Interviewer: The most distinctive residue in this site is a tryptophan, the only one in the target, a PemK/MazF-family toxin from Actinomycetota. What surrounds it, and what does the starting antibody do there?
Target: MNRGDVCWVELPSEKRRPAVVLTRTEAIPVMRKVTVAFLTGTVRDIPTEVRLGPDDGLPKECVASLDNLRAINRALLSEPIAGLSGPRMHEVCKALAIATGCD
Starting antibody, heavy then light: VH: EVQLVESGGGLVQPGGSLRLSCAASGFTIYDNYMHWVRQAPGKGLEWVAYIYPESGRTSYADSVKGRFTISADTSKNTAYLQMNSLRAEDTAVYYCARTDVSEWKSGDLAMDYWGQGTLVTVSS VL: DIQMTQSPSSLSASVGDRVTITCRASQSIYSYLAWYQQKPGKAPKLLIYSASSLQSGVPSRFSGSRSGTDFTLTISSLQPEDFATYYCQQARFGQPPTFGQGTKVEIK

Computed backbone of the complex, before any changes:
């Protein structure tokens, strides 16, 4: 599991959700929880969203929502669905800076 | 129950054209990948094309790019393969298949339902 | 394009045998590999998706596994209805879904 991986999050509810891993790769093996941003099909077209799709290895067009961060127990994350490229993760980082006021 | 029924196969001369149809029932093609996969006599499986009707995204194998066009009519719940400039190596059984990505059901392009196929023969 | 190298091309086995078929991807496909069974004159039938997930209605004697870019289909105890040709398929989104060459499993 690496930073930039997209995984299924196994929720206690009936419906699993995809999320992108934000935690730095070196920390993941030693942490119980990792920070993720959830993906959604609902596009609001705001600067805290990054548009993703099949070219990123995902089933359909969606967005990573950096306003929707969560620390998730690592055991609830599946094997990676996809891995976002460096340029895509740069877009994610820019959106994260906006979402957290760190820009 | 999910069903896919191909039609439109037949005998055609090299350079000719055919249009294949895949009528779907038991699900809506709108939010499904619809594939064409062919199998030449005595040979393995070769993916040809797909369409995702919701976005209109298409993809083609290099062997057919520029000659074949995949399309969908969601009102008829039917996918099509227009095959132009046909060659002898296009002779095959053509299968229609689907990948269901609705509600994040599938994380891959595995094809869970297939039609029975329609034979296309290209010969002089 | 991602190439799938499937082996063996054919094998002979008896009812009750353990059968193993392998596929190698030319580059990383994560766990996005499907396995199909095809009998003569019939359409392929999906057995395994996402490398190791069993399709609904498929007997539990079929299993799939992954090690890096190497993928394995195992039939733990071959039955008479399992004599068929088996194909792997690269199933990663954003790439053409390419097939292996096939493995024919014949009665010994």
């Amino acid at each position: 599991m690496n930073r930039g991986d997209v995984c299924w999050v196994e929720l206690p509810s009936e419906k699993r959700r995809p999320a992108v891993v934000l935690t730095r790769t070196e920390a993941i093996p030693v942490m119980r929880k990792v920070t993720v941003a959830f993906l959604t099909g609902t596009v609001r077209d705001i600067p805290t969203e990054v548009r993703l799709g099949p070219d990123d290895g995902l089933p359909k067009e969606c967005v990573a929502s950096l306003d929707n961060l969560r620390a998730i127990n690592r055991a609830l994350l599946s094997e990676p669905i996809a891995g976002l490229s460096g340029p895509r993760m740069h877009e994610v980082c820019k959106a994260l800076a906006i979402a957290t006021g760190c820009d | 129950e999910v069903q896919l029924v191909e039609s439109g196969g037949g005998l055609v001369q090299p350079g000719g054209s055919l249009r294949l149809s895949c009528a779907a029932s038991g699900f809506t093609i709108y939010d499904n990948y619809m594939h064409w996969v062919r199998q030449a006599p005595g040979k393995g499986l070769e993916w040809v094309a797909y369409i995702y009707p919701e976005s209109g995204r298409t993809s083609y194998a290099d062997s057919v790019k520029g000659r074949f066009t995949i399309s969908a009519d969601t009102s008829k719940n039917t996918a099509y393969l227009q095959m132009n400039s046909l060659r002898a190596e296009d002779t095959a059984v053509y299968y229609c298949a689907r990948t269901d990505v609705s509600e994040w059901k599938s994380g891959d392009l595995a094809m869970d339902y297939w039609g029975q196929g329609t034979l296309v023969t290209v010969s002089s | 394009d991602i190439q799938m190298t499937q082996s063996p091309s054919s094998l002979s086995a008896s009812v009750g045998d353990r059968v193993t078929i392998t596929c190698r991807a030319s580059q990383s496909i994560y766990s996005y590999l499907a396995w199909y069974q095809q009998k003569p004159g019939k359409a392929p039938k999906l057995l395994i998706y996402s490398a190791s997930s069993l399709q609904s209605g498929v007997p539990s004697r079929f299993s799939g596994s992954r090690s890096g870019t190497d993928f394995t289909l195992t039939i733990s105890s071959l039955q008479p209805e399992d004599f068929a040709t088996y194909y792997c398929q690269q199933a990663r989104f954003g790439q053409p879904p390419t097939f292996g060459q096939g493995t024919k499993v014949e009665i010994k």

Designer: The tryptophan is target W8, on a strand near P18, L39 and C62. Around it lie the loop residues K15, R16 and G57 to K60, with P54 and D55 on a helix and E79 to G83 at the far edge. Numbering runs straight along each chain. At the start, heavy W104 in CDR-H3 covers W8, P18, P59, K60 and C62, while heavy R57 in CDR-H2 pairs with D55. Light F93 in CDR-L3 rests on G57, L58 and P59, and light Y32 in CDR-L1 meets I81. Nothing here is measured: the structures, and the effect of each change, are inferred from how a prediction model rates the interface.

Interviewer: The first step joins two light-chain substitutions, S31R in CDR-L1 and F93E in CDR-L3. How does the pair do?

Designer: The predicted effect is strongly negative, so the starting design remains the incumbent. S31 only grazes target E79, but F93 covers G57, L58 and P59. With both changes the model finds no dependable placement. A likely reason is that a charged glutamate suits that mostly nonpolar patch poorly, though R31 may share the blame.

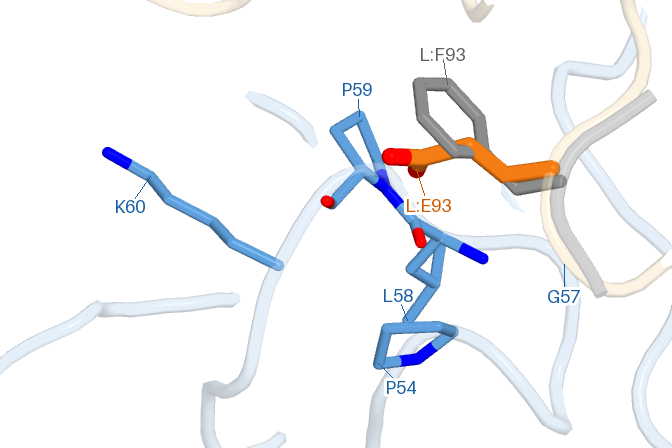
Light F93E, with the old side chain in gray, the new one in orange and target residues P54, G57, L58, P59 and K60 in blue, laid onto the earlier design's pose. These views use one predicted model apiece and draw its polar contacts as dashes; a bond that most other predictions lack is treated as absent in the text.

Interviewer: Next come four at once: heavy Y52W/S106R and light Y32M/G94W. What happens?

Designer: Negative, by prediction, and the incumbent stays. Heavy Y52 lies against K60, and S106 lightly touches P59. Light Y32 uses its side chain to hydrogen-bond the backbone of I81, and G94 pairs backbone to backbone with P54. The new complex is too uncertain to show what replaces these. Methionine cannot make tyrosine's hydrogen bond, which may contribute, but four changes together hide the cause.

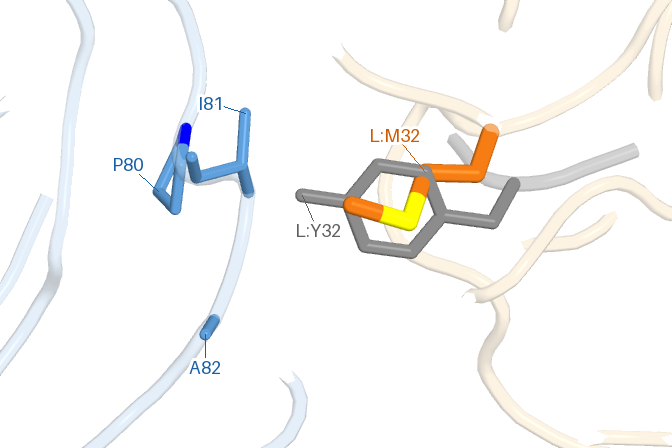
Light Y32M beside target residues P80, I81 and A82.

Interviewer: Now two heavy-chain substitutions, R57N in CDR-H2 and W104D in CDR-H3?

Designer: A strongly negative predicted effect; the incumbent holds. R57 touches P54 and forms a salt bridge with D55, while W104 has the broad contact around W8 and a backbone hydrogen bond to R16. Neither new residue gets a trustworthy position. Probably the small, charged aspartate cannot fill the space of a large aromatic ring, and neutral asparagine cannot form the salt bridge.

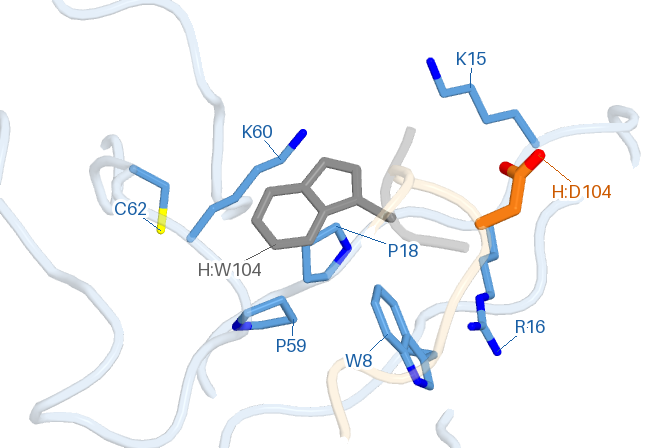
Heavy W104D near target residues W8, K15, R16, P18, P59, K60 and C62, laid onto the earlier design's pose.

Interviewer: R57N again, this time with heavy G107I in CDR-H3?

Designer: Again the prediction is strongly negative, and nothing is carried forward. The R57 contacts with P54 and D55 are at stake as before, and G107 only skims W8, R16 and P59. The model cannot place the changed loops with confidence. Isoleucine's extra bulk may be hard to fit there, but R57N could account for the drop too.

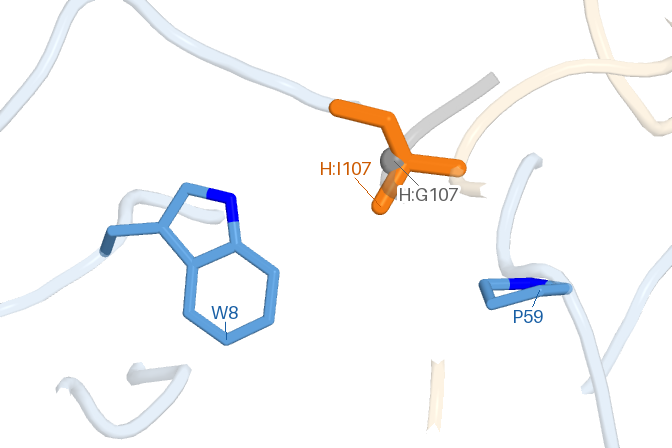
Heavy G107I beside target residues W8 and P59.

Interviewer: The next step combines heavy R57K/S106W with light Y30T/F93L. And the result?

Designer: Strongly negative in the prediction, leaving the incumbent in place. R57 and F93 have the contacts already described, S106 lightly meets P59, and light Y30 in CDR-L1 touches A82. None of the four replacements has a reliable pose. Lysine keeps the positive charge and leucine stays nonpolar, so the losses may lie in size, shape or the other two changes. The step cannot separate them.

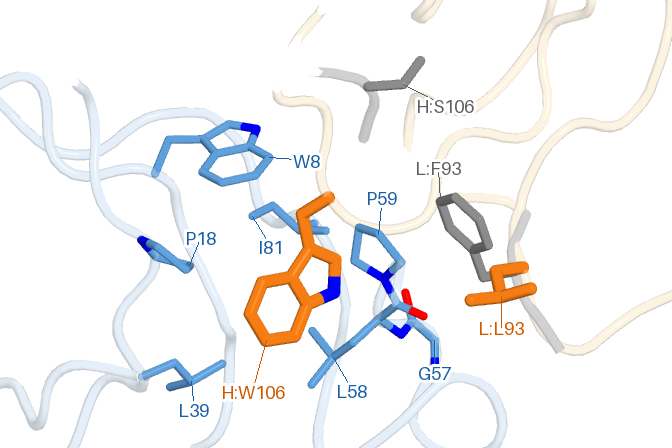
Heavy S106W and light F93L, with target residues W8, P18, L39, G57, L58, P59 and I81, laid onto the earlier design's pose.

Interviewer: What of heavy Y33K/K105R with light S31E/F93Y?

Designer: The predicted effect is strongly negative, and the incumbent is unchanged. Heavy Y33 in CDR-H1 uses its side chain to hydrogen-bond the backbone of P59, and K105 bonds to R16 through its own backbone. The model cannot say where their replacements go. E31 would put a negative charge near the target's acidic E79, a plausible source of repulsion, but it is one change of four.

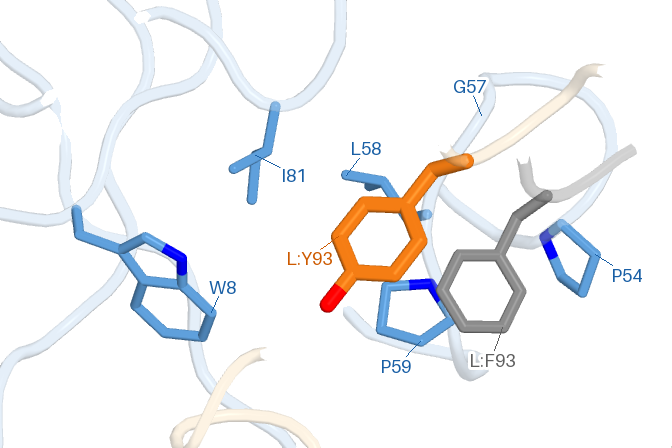
Light F93Y near target residues W8, P54, G57, L58, P59 and I81.

Interviewer: Then heavy K105H is paired with light S31I. How does that fare?

Designer: Here the predicted effect is positive, and both substitutions enter the new incumbent. H105 now lies against W8 and P18, where K105 offered only a backbone bond to R16. W104 shifts away from W8 and P59 and gains L39, while V101 reaches K60. I31 has no steady contact in this pose. Histidine's aromatic ring probably suits W8 better than a flexible lysine, though I31's share is unknown.

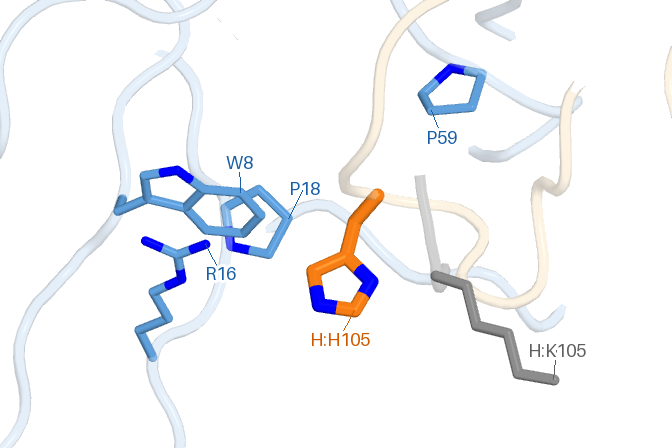
Heavy K105H near target residues W8, R16, P18 and P59, with the old binder laid onto the new pose.

Interviewer: On that incumbent, heavy Y52D comes with heavy H105V. What changes?

Designer: It goes the wrong way: the predicted effect is negative, so Y52 and H105 stay. D52 gains a salt bridge with K60, as does heavy E54, and V105 still touches W8 and P18. Lost are V101's backbone hydrogen bond to K60 and S106's contact with W8. New charge pairs evidently need not pay for other losses, though the contacts alone do not settle why.

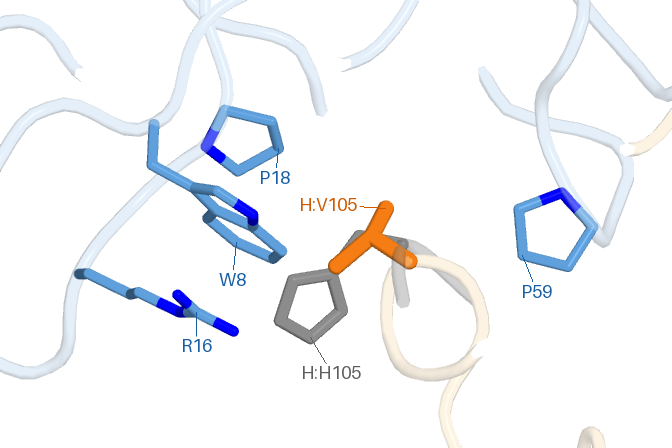
Heavy H105V near target residues W8, R16, P18 and P59.

Interviewer: Heavy G107T and light G94S, two small additions at glycines?

Designer: Small as they are, the predicted effect is strongly negative, and the incumbent keeps both glycines. G107 has no steady contact in this pose, while G94 pairs with the backbone of P54. The altered complex is poorly defined. Glycine's freedom of backbone shape may matter at either position, but the pair leaves that open.

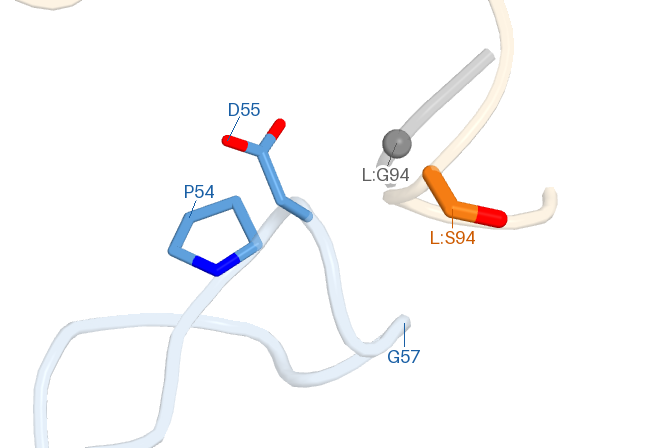
Light G94S beside target residues P54, D55 and G57.

Interviewer: Heavy W104Q with light F93Y?

Designer: Strongly negative, the model says, and neither is kept. W104 now spans P18, L39, T40, G41, K60 and C62, and F93 still covers G57, L58 and P59. The prediction no longer gives a clear arrangement. Glutamine is smaller and polar, so it probably cannot replace that aromatic surface. Tyrosine keeps a ring but adds a polar group, and its own effect is not isolated.

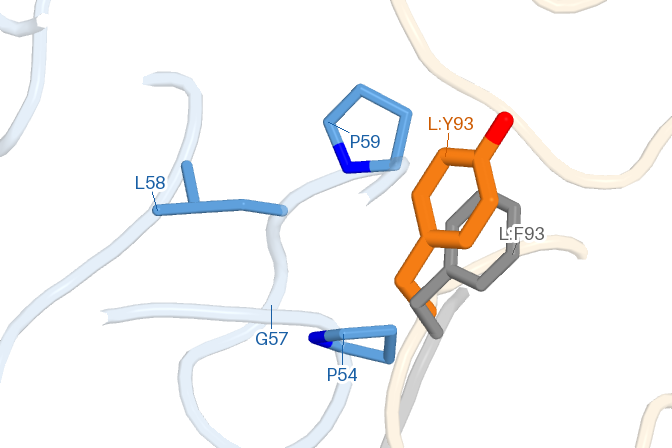
Light F93Y beside target residues P54, G57, L58 and P59.

Interviewer: Heavy R57L with heavy G107L?

Designer: Another strongly negative prediction, and the incumbent stands. R57 holds P54 and D55; G107 makes no steady contact. Neither leucine is placed with confidence. Leucine has no charge to offer D55, a likely part of the loss, with the bulk at 107 as another candidate.

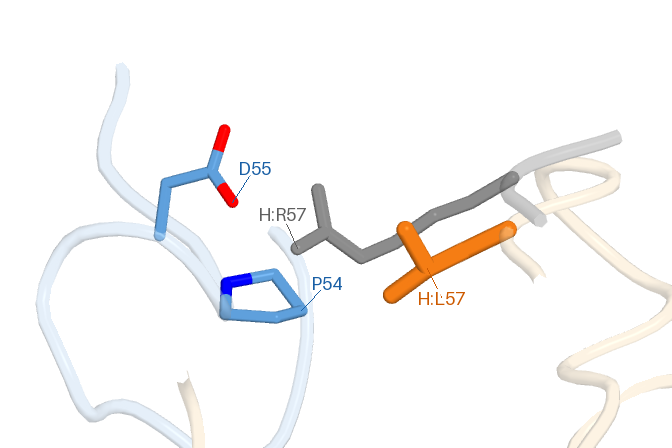
Heavy R57L beside target residues P54 and D55.

Interviewer: Heavy D108L, in CDR-H3, and light Y32L, in CDR-L1?

Designer: The predicted effect is strongly positive, and the pair forms a new incumbent. L32 keeps the contact with I81 but gives up tyrosine's hydrogen bond to that backbone. Position 108 touches nothing steadily before or after. Nearby, W104 regains P59, H105 reaches K15 and L109 meets P59, while V101 loses its side contact with K60. Leucine against isoleucine is a sound nonpolar match, but the two substitutions cannot be credited separately.

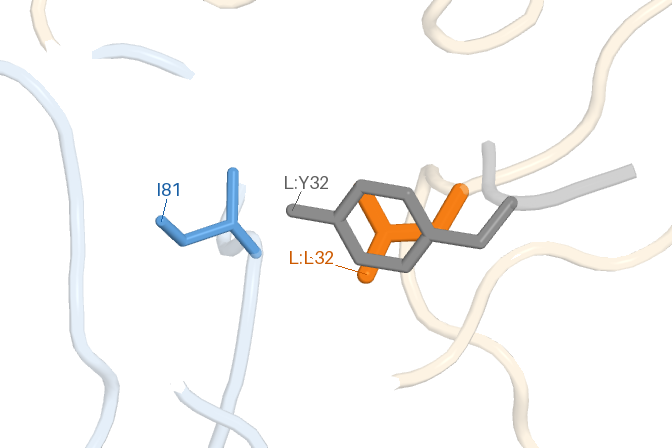
Light Y32L beside target residue I81.

Interviewer: Heavy S102N/G107T, both in CDR-H3?

Designer: Negative in the prediction, so S102 and G107 remain. N102 brushes K60 just as S102 does, and T107 makes firmer contact with R16 than glycine does. The complex stays well defined yet rates lower, and the listed contacts do not explain it.

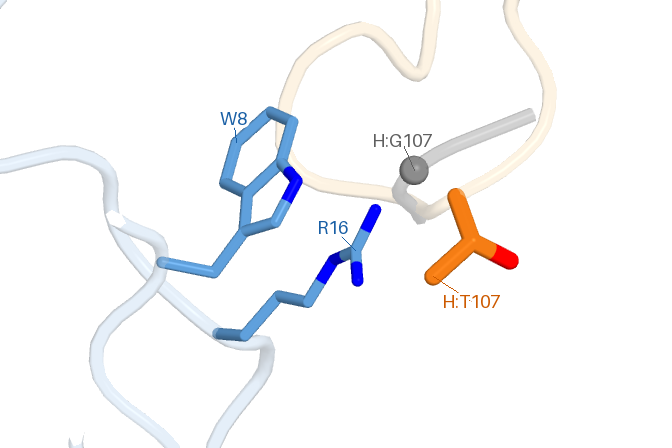
Heavy G107T beside target residues W8 and R16.

Interviewer: Heavy Y33R with light Y30V?

Designer: The predicted effect is strongly negative; both tyrosines stay. Y33 touches P59 and hydrogen-bonds its backbone. Y30 now spans P80 to G83 and bonds to the backbone of G83. No reliable pose survives the change. Valine is smaller and lacks the hydroxyl, so it probably loses much of Y30's role, though R33 may be equally costly.

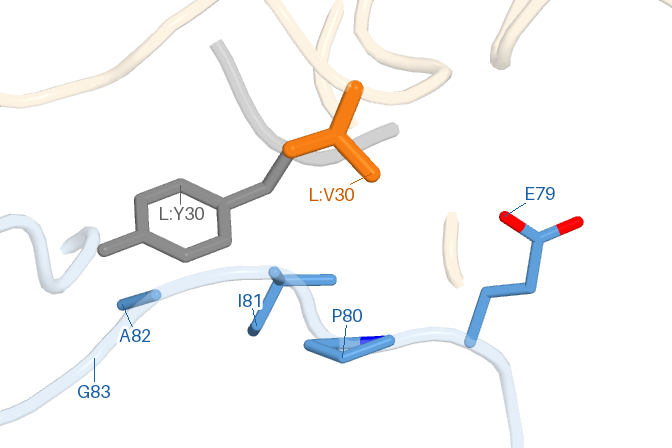
Light Y30V near target residues E79, P80, I81, A82 and G83.

Interviewer: Four together: heavy T28D/T99L and light I29V/P96K?

Designer: Positive, according to the model, and all four join the incumbent. None of these positions has a steady target contact before or after. The benefit may come through the antibody's own loops, but the contacts do not show it, and no single substitution can be credited.

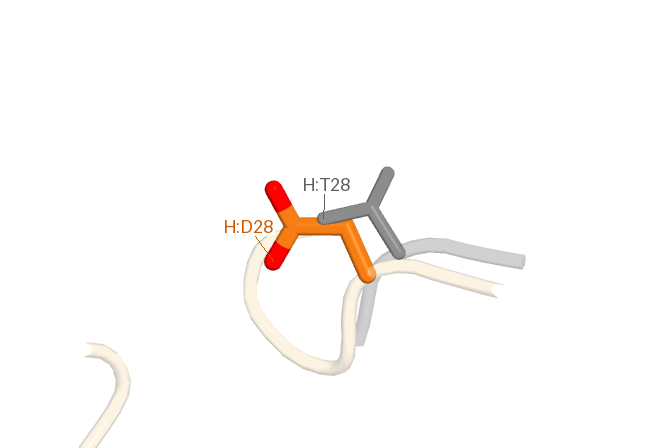
Heavy T28D, with no target residue close enough to be drawn.

Interviewer: And heavy S102E/H105D?

Designer: The prediction is negative, and the incumbent is kept. E102 still just brushes K60. D105 keeps the backbone hydrogen bond to R16 but loses H105's contacts with W8 and K15. Aspartate is smaller and has no aromatic ring, a probable reason, with E102 as a possible partner in the loss.

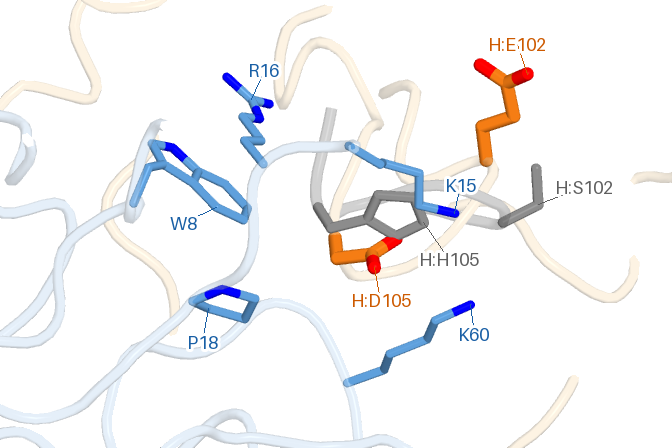
Heavy H105D and S102E near target residues W8, K15, R16, P18 and K60.

Interviewer: So which design is the overall best?

Designer: The one carrying heavy T28D/T99L/K105H/D108L and light I29V/S31I/Y32L/P96K, predicted to be far better than the start. Its modelled interface also includes salt bridges from heavy E103 to K15 and light R66 to E79, and I31 now touches E79 and I81.
Best design, heavy then light: VH: EVQLVESGGGLVQPGGSLRLSCAASGFDIYDNYMHWVRQAPGKGLEWVAYIYPESGRTSYADSVKGRFTISADTSKNTAYLQMNSLRAEDTAVYYCARLDVSEWHSGLLAMDYWGQGTLVTVSS VL: DIQMTQSPSSLSASVGDRVTITCRASQSVYILLAWYQQKPGKAPKLLIYSASSLQSGVPSRFSGSRSGTDFTLTISSLQPEDFATYYCQQARFGQKPTFGQGTKVEIK

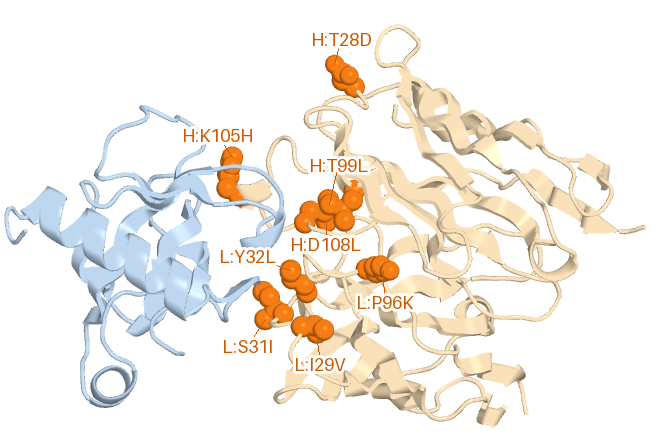
The whole complex, target in pale blue and binder in pale orange, with the side chains that differ from the start as orange spheres.

Interviewer: What does this target want from a binder?

Designer: The predictions favor an aromatic center. Heavy W104 spans P18, L39, K60 and C62, and heavy H105 sits by W8 and K15; every replacement tried at either, once in place, belongs to a losing step. Light F93 suits the G57 to P59 patch, and even tyrosine there appears only in losing pairs or groups. Tyrosines at heavy 33 and 52 and light 30 are also best kept.

At the helix, heavy R57 answers D55, and asparagine, lysine and leucine all sit in losing combinations. By I81, a nonpolar leucine at light 32 is favored, while methionine appears only in a losing group of four. At light 31, isoleucine is in a winning pair, whereas arginine and glutamate are in losing steps.

What to avoid, on this evidence, is polar or charged replacement of the aromatic residues, and side chains added at heavy G107 or light G94. Most of these substitutions are tested in company, so each lesson is a lead to test singly, and whether any design truly binds remains unknown.